# Editing an antibody Fv against ribosomal protein uS8

The starting design is an antibody Fv set against small ribosomal subunit protein uS8 from Neurospora crassa.

Target: MVRTSVLHDALNSINNAEKAGKRQVLIRPSSKVIIKFLQVMQKHGYIGEFEEVDDHRSGKIVVQLNGRMNKCGVISPRYNVRLAELEKWVVKLLPARQFGYVILTTSAGIMDHEEARRKHVSGKIIGFFY

Starting design: VH: QVQLQESGPGLVKPSETLSLTCTVSGFIDPAVAWHWVRQAPGKGLEWLGVINRSGRTEYNTPFTSRLTISVDTSKNQFSLKLSSVTAADTAVYYCARSLKNGIDHWGQGTLVTVSS VL: EIVLTQSPDFQSVTPKEKVTITCRASQSIYSYLHWYQQKPDQSPKLLIKHASTLQSGIPSRFSGSGSGTDFTLTINSLEAEDAATYYCQQTYGRISTFGQGTKLEIK

Predicted complex (target, then binder):
Amino acid sequence: MVRTSVLHDALNSINNAEKAGKRQVLIRPSSKVIIKFLQVMQKHGYIGEFEEVDDHRSGKIVVQLNGRMNKCGVISPRYNVRLAELEKWVVKLLPARQFGYVILTTSAGIMDHEEARRKHVSGKIIGFFY
Amino acid sequence: QVQLQESGPGLVKPSETLSLTCTVSGFIDPAVAWHWVRQAPGKGLEWLGVINRSGRTEYNTPFTSRLTISVDTSKNQFSLKLSSVTAADTAVYYCARSLKNGIDHWGQGTLVTVSS
Amino acid sequence: EIVLTQSPDFQSVTPKEKVTITCRASQSIYSYLHWYQQKPDQSPKLLIKHASTLQSGIPSRFSGSGSGTDFTLTINSLEAEDAATYYCQQTYGRISTFGQGTKLEIK
């Protein structure tokens, strides 16, 4: 079995918990990429509060769910994306321009595609949610 | 195949609330978006707003104070309420569906006349 | 608000000829531009999605091109049934808008 990334497992746990109607989900292990991804989701109101719990190992995250996430996912491999190509990915991944976000890792940090456009930065696509 | 059908009163008095329902038949993809678009007699298309399955909305700017779009997933319906109508709101109202931004399915449209 | 300006407003065209309709956006909308055909007393019909993608069931004489601010709908060999009003729509902004329409008639 090819190992899945910790980000993939985290987003899959969120998808499953939302489908089951759960009010929260536990994510382990924690990572900086996962935290940044969750911050973007929270910023846009797709999840509630989340808290990182130090278990003296790889960490855990408790995420409050509000039923507003239809899907989130990882893009693998993390393709390099120029700003001119970004809109092709938005079209491919999102149901509408009004709903959802494509997430990139850039030299200026992890951000959604709207922030990347505002800052005139690009980088590697890592995932999406809507 | 997806079919959309508008329903509601065809005549509304000025200052009252225009209320329409769109009933969707066929397979409902949770990744689609649902739109209301209107067309005044002899005029072009005017986008009113959009809603997704989770209830997130965007409204055209002139309508933000008067327009409410809602969805009832248990009934496969989404609806429009436009308050404080005037004669300028007389139009054919379409409900519509988009997948990947293009509106690929349209209802047949319903004429709503605002008149005393 | 992103304004779409179509040209021409009206065009009378001989069958079998090439027709070009343009749509200009007030700011870059990348390729978030869609074309619709509307015949009298009918609902609009999607022809072209994302500037250039021809929709299933639409005759190949229809094509679209452009990106950024300038977009073109082309009908290569006009048929009588193509007499209609054509609209462009942008979906780049959170607030979607339509162009004012271009009415095509057959000479």

Every structure and binding effect here is computed, not measured. Binder residues carry H: (heavy) or L: (light), target residues have no prefix, and numbering runs sequentially along each chain.

CDR-H2 lies against Y46, R68, Q98 and F99. In CDR-H3, H:K100 and H:N101 hydrogen-bond to the target backbone between V91 and R97. Light-chain tyrosines meet E87, V91, R97 and R117. This design is the first baseline.

## Trial 1: H:A31L, H:N52D, H:G102A

What do two larger side chains and an acid do?

Prediction: Binding is about unchanged, and the baseline stays. H:L31 reaches L94 and P95 as well as Y130, while H:D52 keeps the F99 contact. However, H:K100 loses its backbone bonds to L94 and P95, which may offset the added packing.

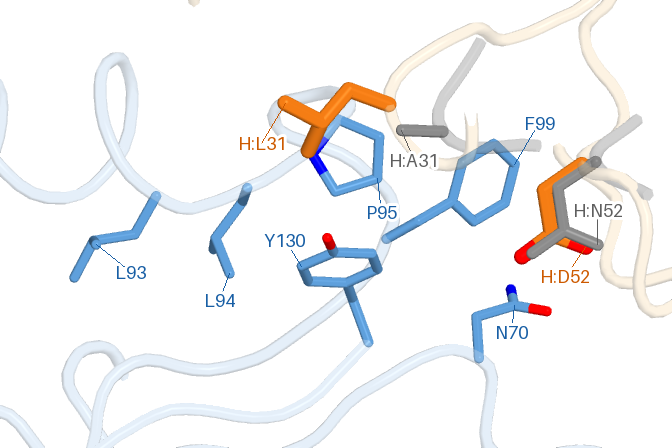
H:A31L and H:N52D, with old side chains gray, new ones orange, and target residues including P95, F99 and Y130 blue. In every panel, a dashed line is a polar contact in that particular model; a bond that most other predictions lack is treated as absent in the text.

## Trial 2: H:N52A, H:S54N, H:G102A

What if the asparagine moves along CDR-H2 and two alanines enter?

Prediction: Binding is probably weaker. H:N54 adds hydrogen bonds with R68, where serine only rested, and H:A52 still meets F99. Losing the H:K100 bond to L94 and the L:Y30 contact with E87 may outweigh this.

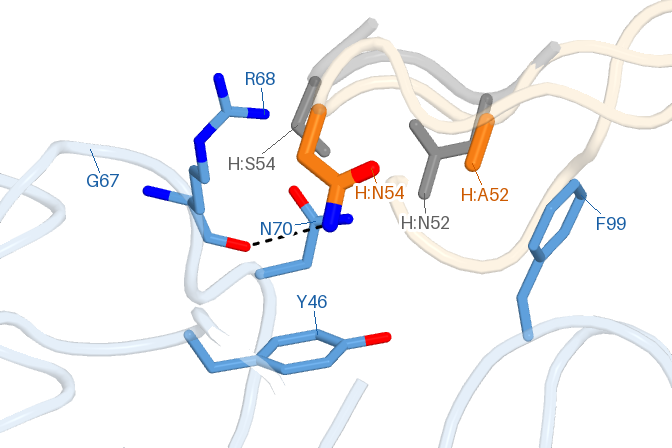
H:S54N and H:N52A beside R68, N70 and F99.

## Trial 3: H:V50Y, H:N52Y, H:S54Y

How do three tyrosines fare in CDR-H2?

Prediction: They are expected to hurt greatly, and no reliable pose emerges. The original, smaller residues sit against Q98, F99 and R68, so crowding is plausible, though no single ring can be blamed.

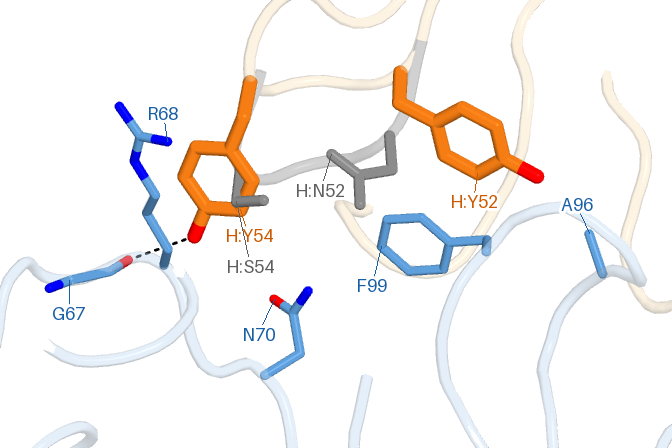
H:S54Y and H:N52Y with R68, N70 and F99.

## Trial 4: H:A31L, H:R53Y, L:T91G

What happens when the leucine comes with a tyrosine and a glycine?

Prediction: The set is computed to be roughly neutral and is not kept. H:Y53 contacts N70, P95 and Y130, where arginine had no steady partner. H:L31 stays on Y130, and L:G91 remains peripheral. Packing lost elsewhere on F99, R68 and Y46 may cancel the gain.

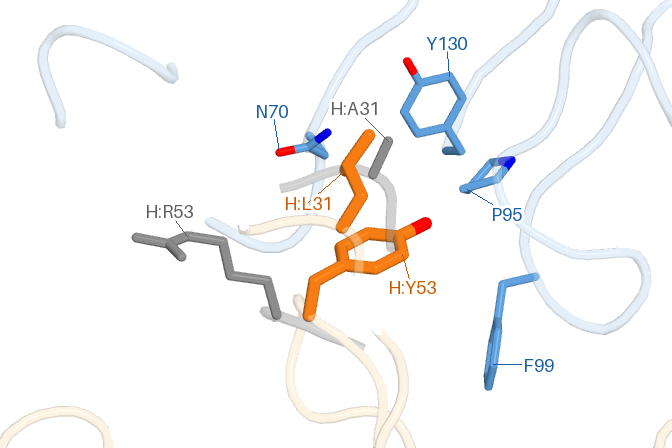
H:R53Y and H:A31L near N70, P95 and Y130.

## Trial 5: L:T91Q

Does a longer polar side chain matter here?

Prediction: The edit is probably unfavorable. Glutamine, like threonine, only grazes R97. Light-chain tyrosines gain contacts, but H:N101 loses its hold on A96 and R97, and H:K100 its bond to L94, suggesting an indirect cost to CDR-H3.

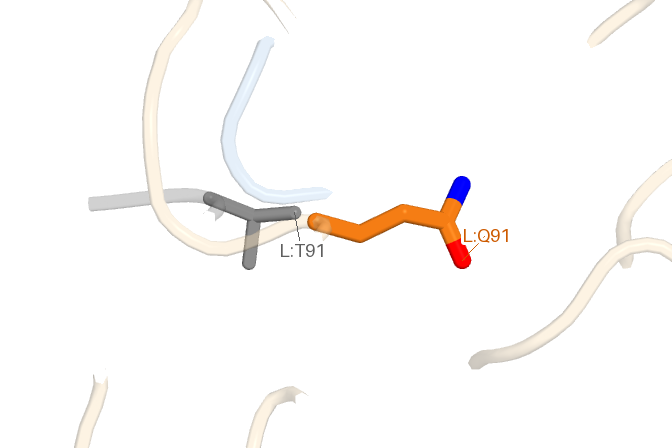
L:T91Q, with no target residue close enough to draw.

## Trial 6: H:I51F, H:R56A, L:R94Q

What follows from replacing two arginines and adding a phenylalanine?

Prediction: These edits are expected to destabilize the complex severely, leaving its arrangement uncertain. H:I51 and L:R94 hardly reach the target, whereas H:R56 bonds to the H44 backbone and lies against Y46 and F99. Its removal is a likely, but unisolated, cause.

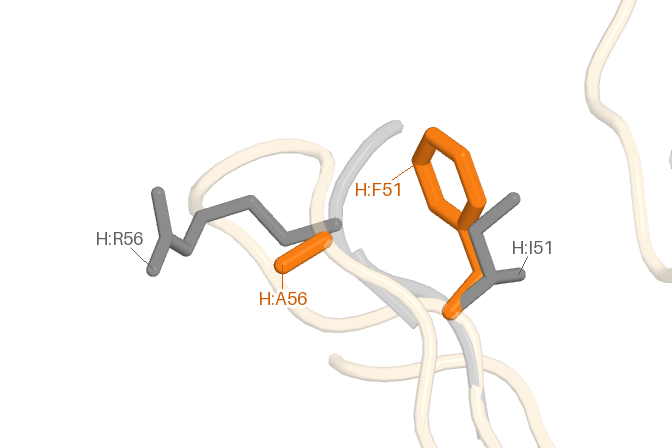
H:R56A and H:I51F, with the old binder laid onto the new pose and no target residue near enough to draw.

## Trial 7: H:K100T, L:Y92W, L:G93H

How does the interface respond to edits in both CDR3 loops?

Prediction: Binding is far weaker, with no dependable pose. Threonine is probably too short to replace lysine's bonds to the V91, K92 and L94 backbone. Added light-chain bulk near R97 and Q98 could also contribute.

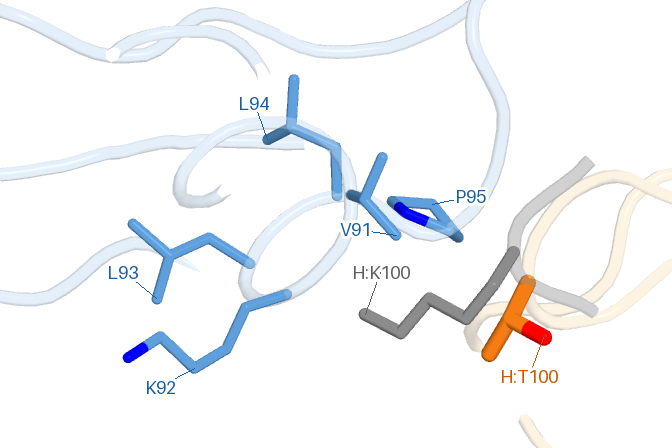
H:K100T beside the stretch from V91 to P95.

## Trial 8: H:A33V, H:N52E, H:R53Y

What do valine, glutamate and tyrosine do around F99?

Prediction: Together they are computed to be highly favorable, and they enter the baseline. H:V33 adds A96 to alanine's F99 contact. H:E52 keeps F99 and hydrogen-bonds to N70, which H:Y53 only brushes. H:S54 also bonds to N70, and H:R56 to the R68 backbone. Fuller nonpolar packing and glutamate's longer reach may explain the gain, but the credit cannot be divided.

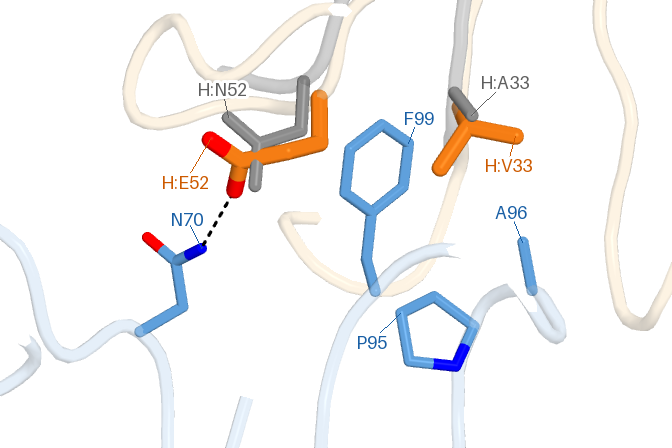
H:A33V and H:N52E with N70, A96 and F99.

## Trial 9: H:L99Y

What does an aromatic ring change in CDR-H3?

Prediction: Binding is stronger, and the edit is carried forward. Both leucine and tyrosine merely skim P95, so the contacts do not explain the gain.

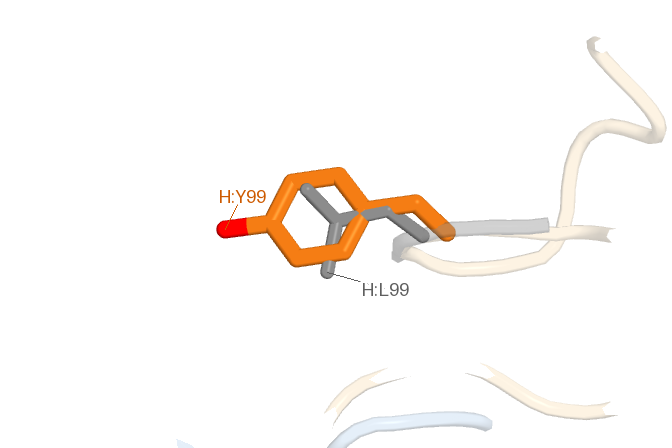
H:L99Y, with no target residue within drawing range.

## Trial 10: H:E52P, H:S54G, L:Y30S

What if three hydrogen-bonding side chains shrink?

Prediction: The change is expected to hurt badly. H:P52 still meets F99, but neither it nor H:G54 bonds to N70. L:S30 gives up tyrosine's bond to R117 and most contact with E87. Loosening two separate patches probably explains the drop.

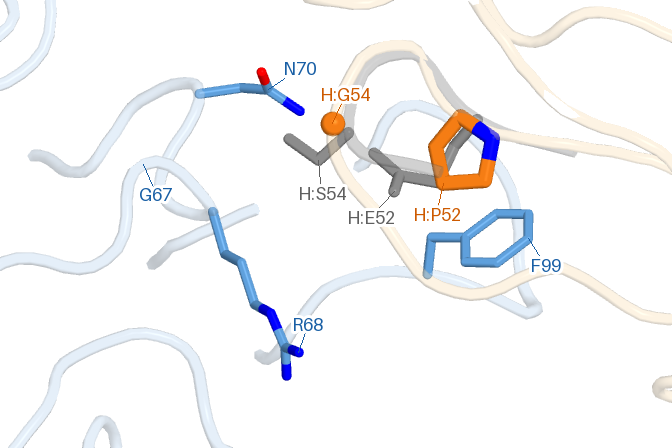
H:S54G and H:E52P near R68, N70 and F99.

## Trial 11: H:A31W, H:S54Q, L:Y32I

How do two larger heavy-chain residues combine with a light-chain isoleucine?

Prediction: Much weaker binding results. L:I32 loses tyrosine's hydrogen bonds to E87 and its close packing on E87, V91 and R97, plausibly the main cost. H:Q54 adds a bond to the G67 backbone, but H:E52 loses its bond to N70. H:W31 remains marginal.

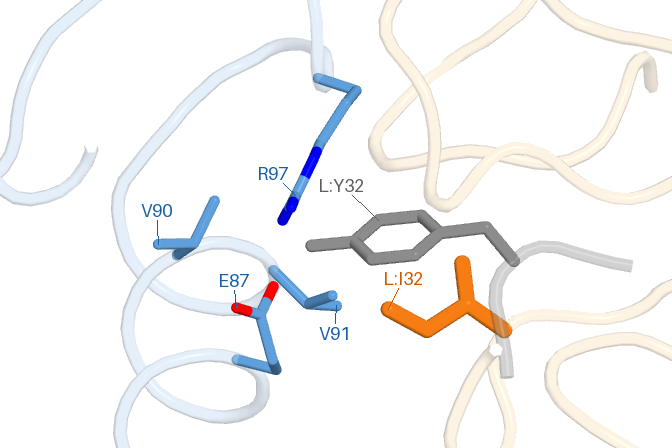
L:Y32I with E87, V90, V91 and R97.

## Trial 12: H:I28M, H:V32Y, L:I95V

What comes of editing residues with little or no target contact?

Prediction: The trio is expected to stabilize the complex and joins the baseline. None of the new side chains touches the target steadily, although H:N101 gains contact with A96. An effect on loop shape is possible, but the contacts leave the cause open.

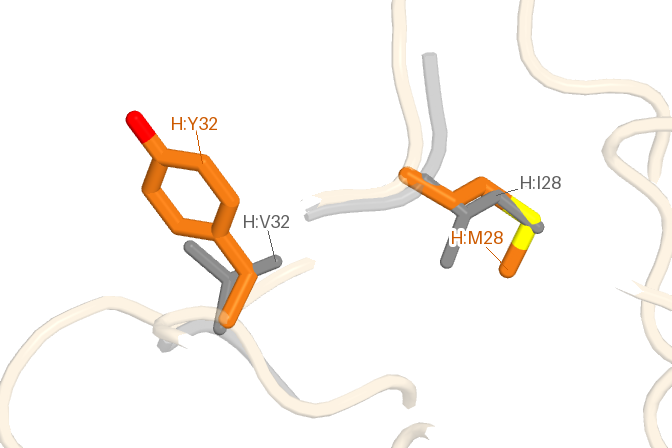
H:V32Y and H:I28M, with no target residue close enough to show.

## Trial 13: H:P30S, H:V33L, H:S54G

What is the effect of serine, leucine and glycine near N70 and F99?

Prediction: The combination is computed to be strongly unfavorable. H:S30 keeps the N70 contact and H:L33 keeps A96 and F99, but H:G54 loses serine's bond to N70 and its packing on R68. That loss, looser loops or leucine's bulk could each be responsible.

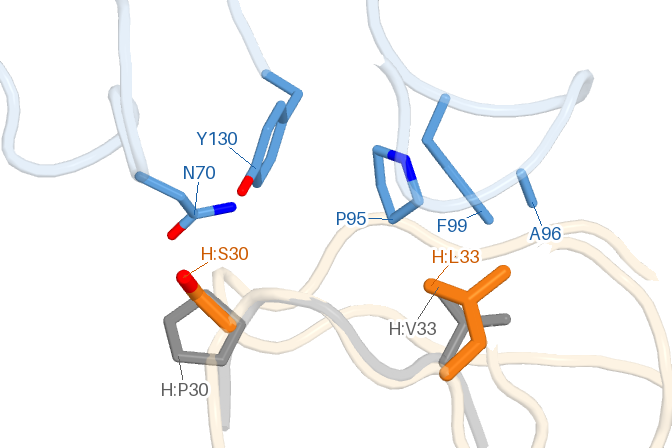
H:V33L and H:P30S beside N70, A96 and F99.

## Trial 14: H:A31M, H:S54H, H:T57I

What do three bulkier heavy-chain residues bring?

Prediction: Binding hardly shifts, so the baseline stands. H:M31 settles against L94, P95 and Y130, H:H54 adds bonds with G67 and R68, and H:I57 still only grazes F99. H:E52 and H:Y53 lose their N70 contacts, perhaps balancing the gains.

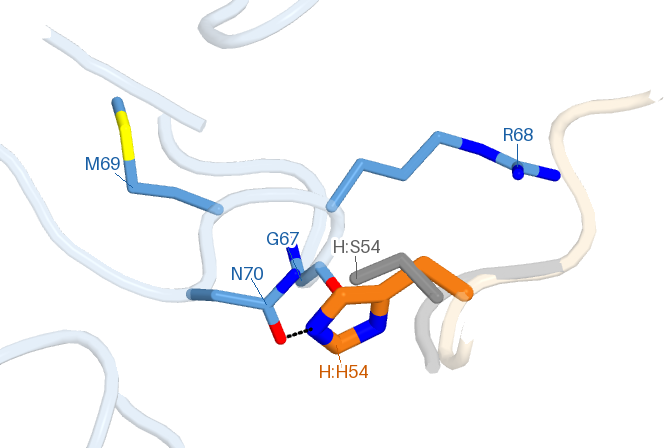
H:S54H with G67, R68 and N70.

## The final design and what the target wants

The best design carries H:I28M, H:V32Y, H:A33V, H:N52E, H:R53Y, H:L99Y and L:I95V, and its predicted binding is far stronger than the starting design's.

Final design: VH: QVQLQESGPGLVKPSETLSLTCTVSGFMDPAYVWHWVRQAPGKGLEWLGVIEYSGRTEYNTPFTSRLTISVDTSKNQFSLKLSSVTAADTAVYYCARSYKNGIDHWGQGTLVTVSS VL: EIVLTQSPDFQSVTPKEKVTITCRASQSIYSYLHWYQQKPDQSPKLLIKHASTLQSGIPSRFSGSGSGTDFTLTINSLEAEDAATYYCQQTYGRVSTFGQGTKLEIK

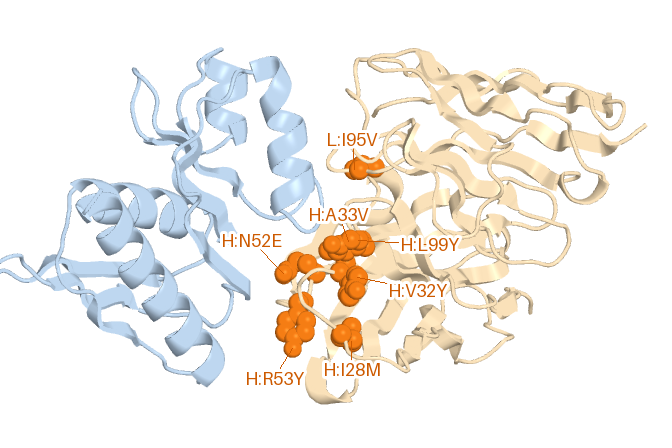
The whole final complex, with the target pale blue, the binder pale orange, and side chains that differ from the start as orange spheres.

The predictions favor compact nonpolar side chains against F99, as in H:V33 and H:V50, beside hydrogen-bond partners for N70, as in H:E52 and H:S54. They favor keeping the long donors H:R56 and H:K100, and the amide of H:N101, on the target backbone. L:Y30 and L:Y32 supply rings for packing and hydroxyls for R117 and E87. Residues with little direct contact, such as H:Y99, can help too.

The predictions disfavor edit sets that crowd CDR-H2 with tyrosines, replace H:S54 with glycine, or shorten those long donors or light-chain tyrosines, while sets that enlarge H:A31 bring no net gain. Because most edits come in groups, these preferences for individual positions remain inferences.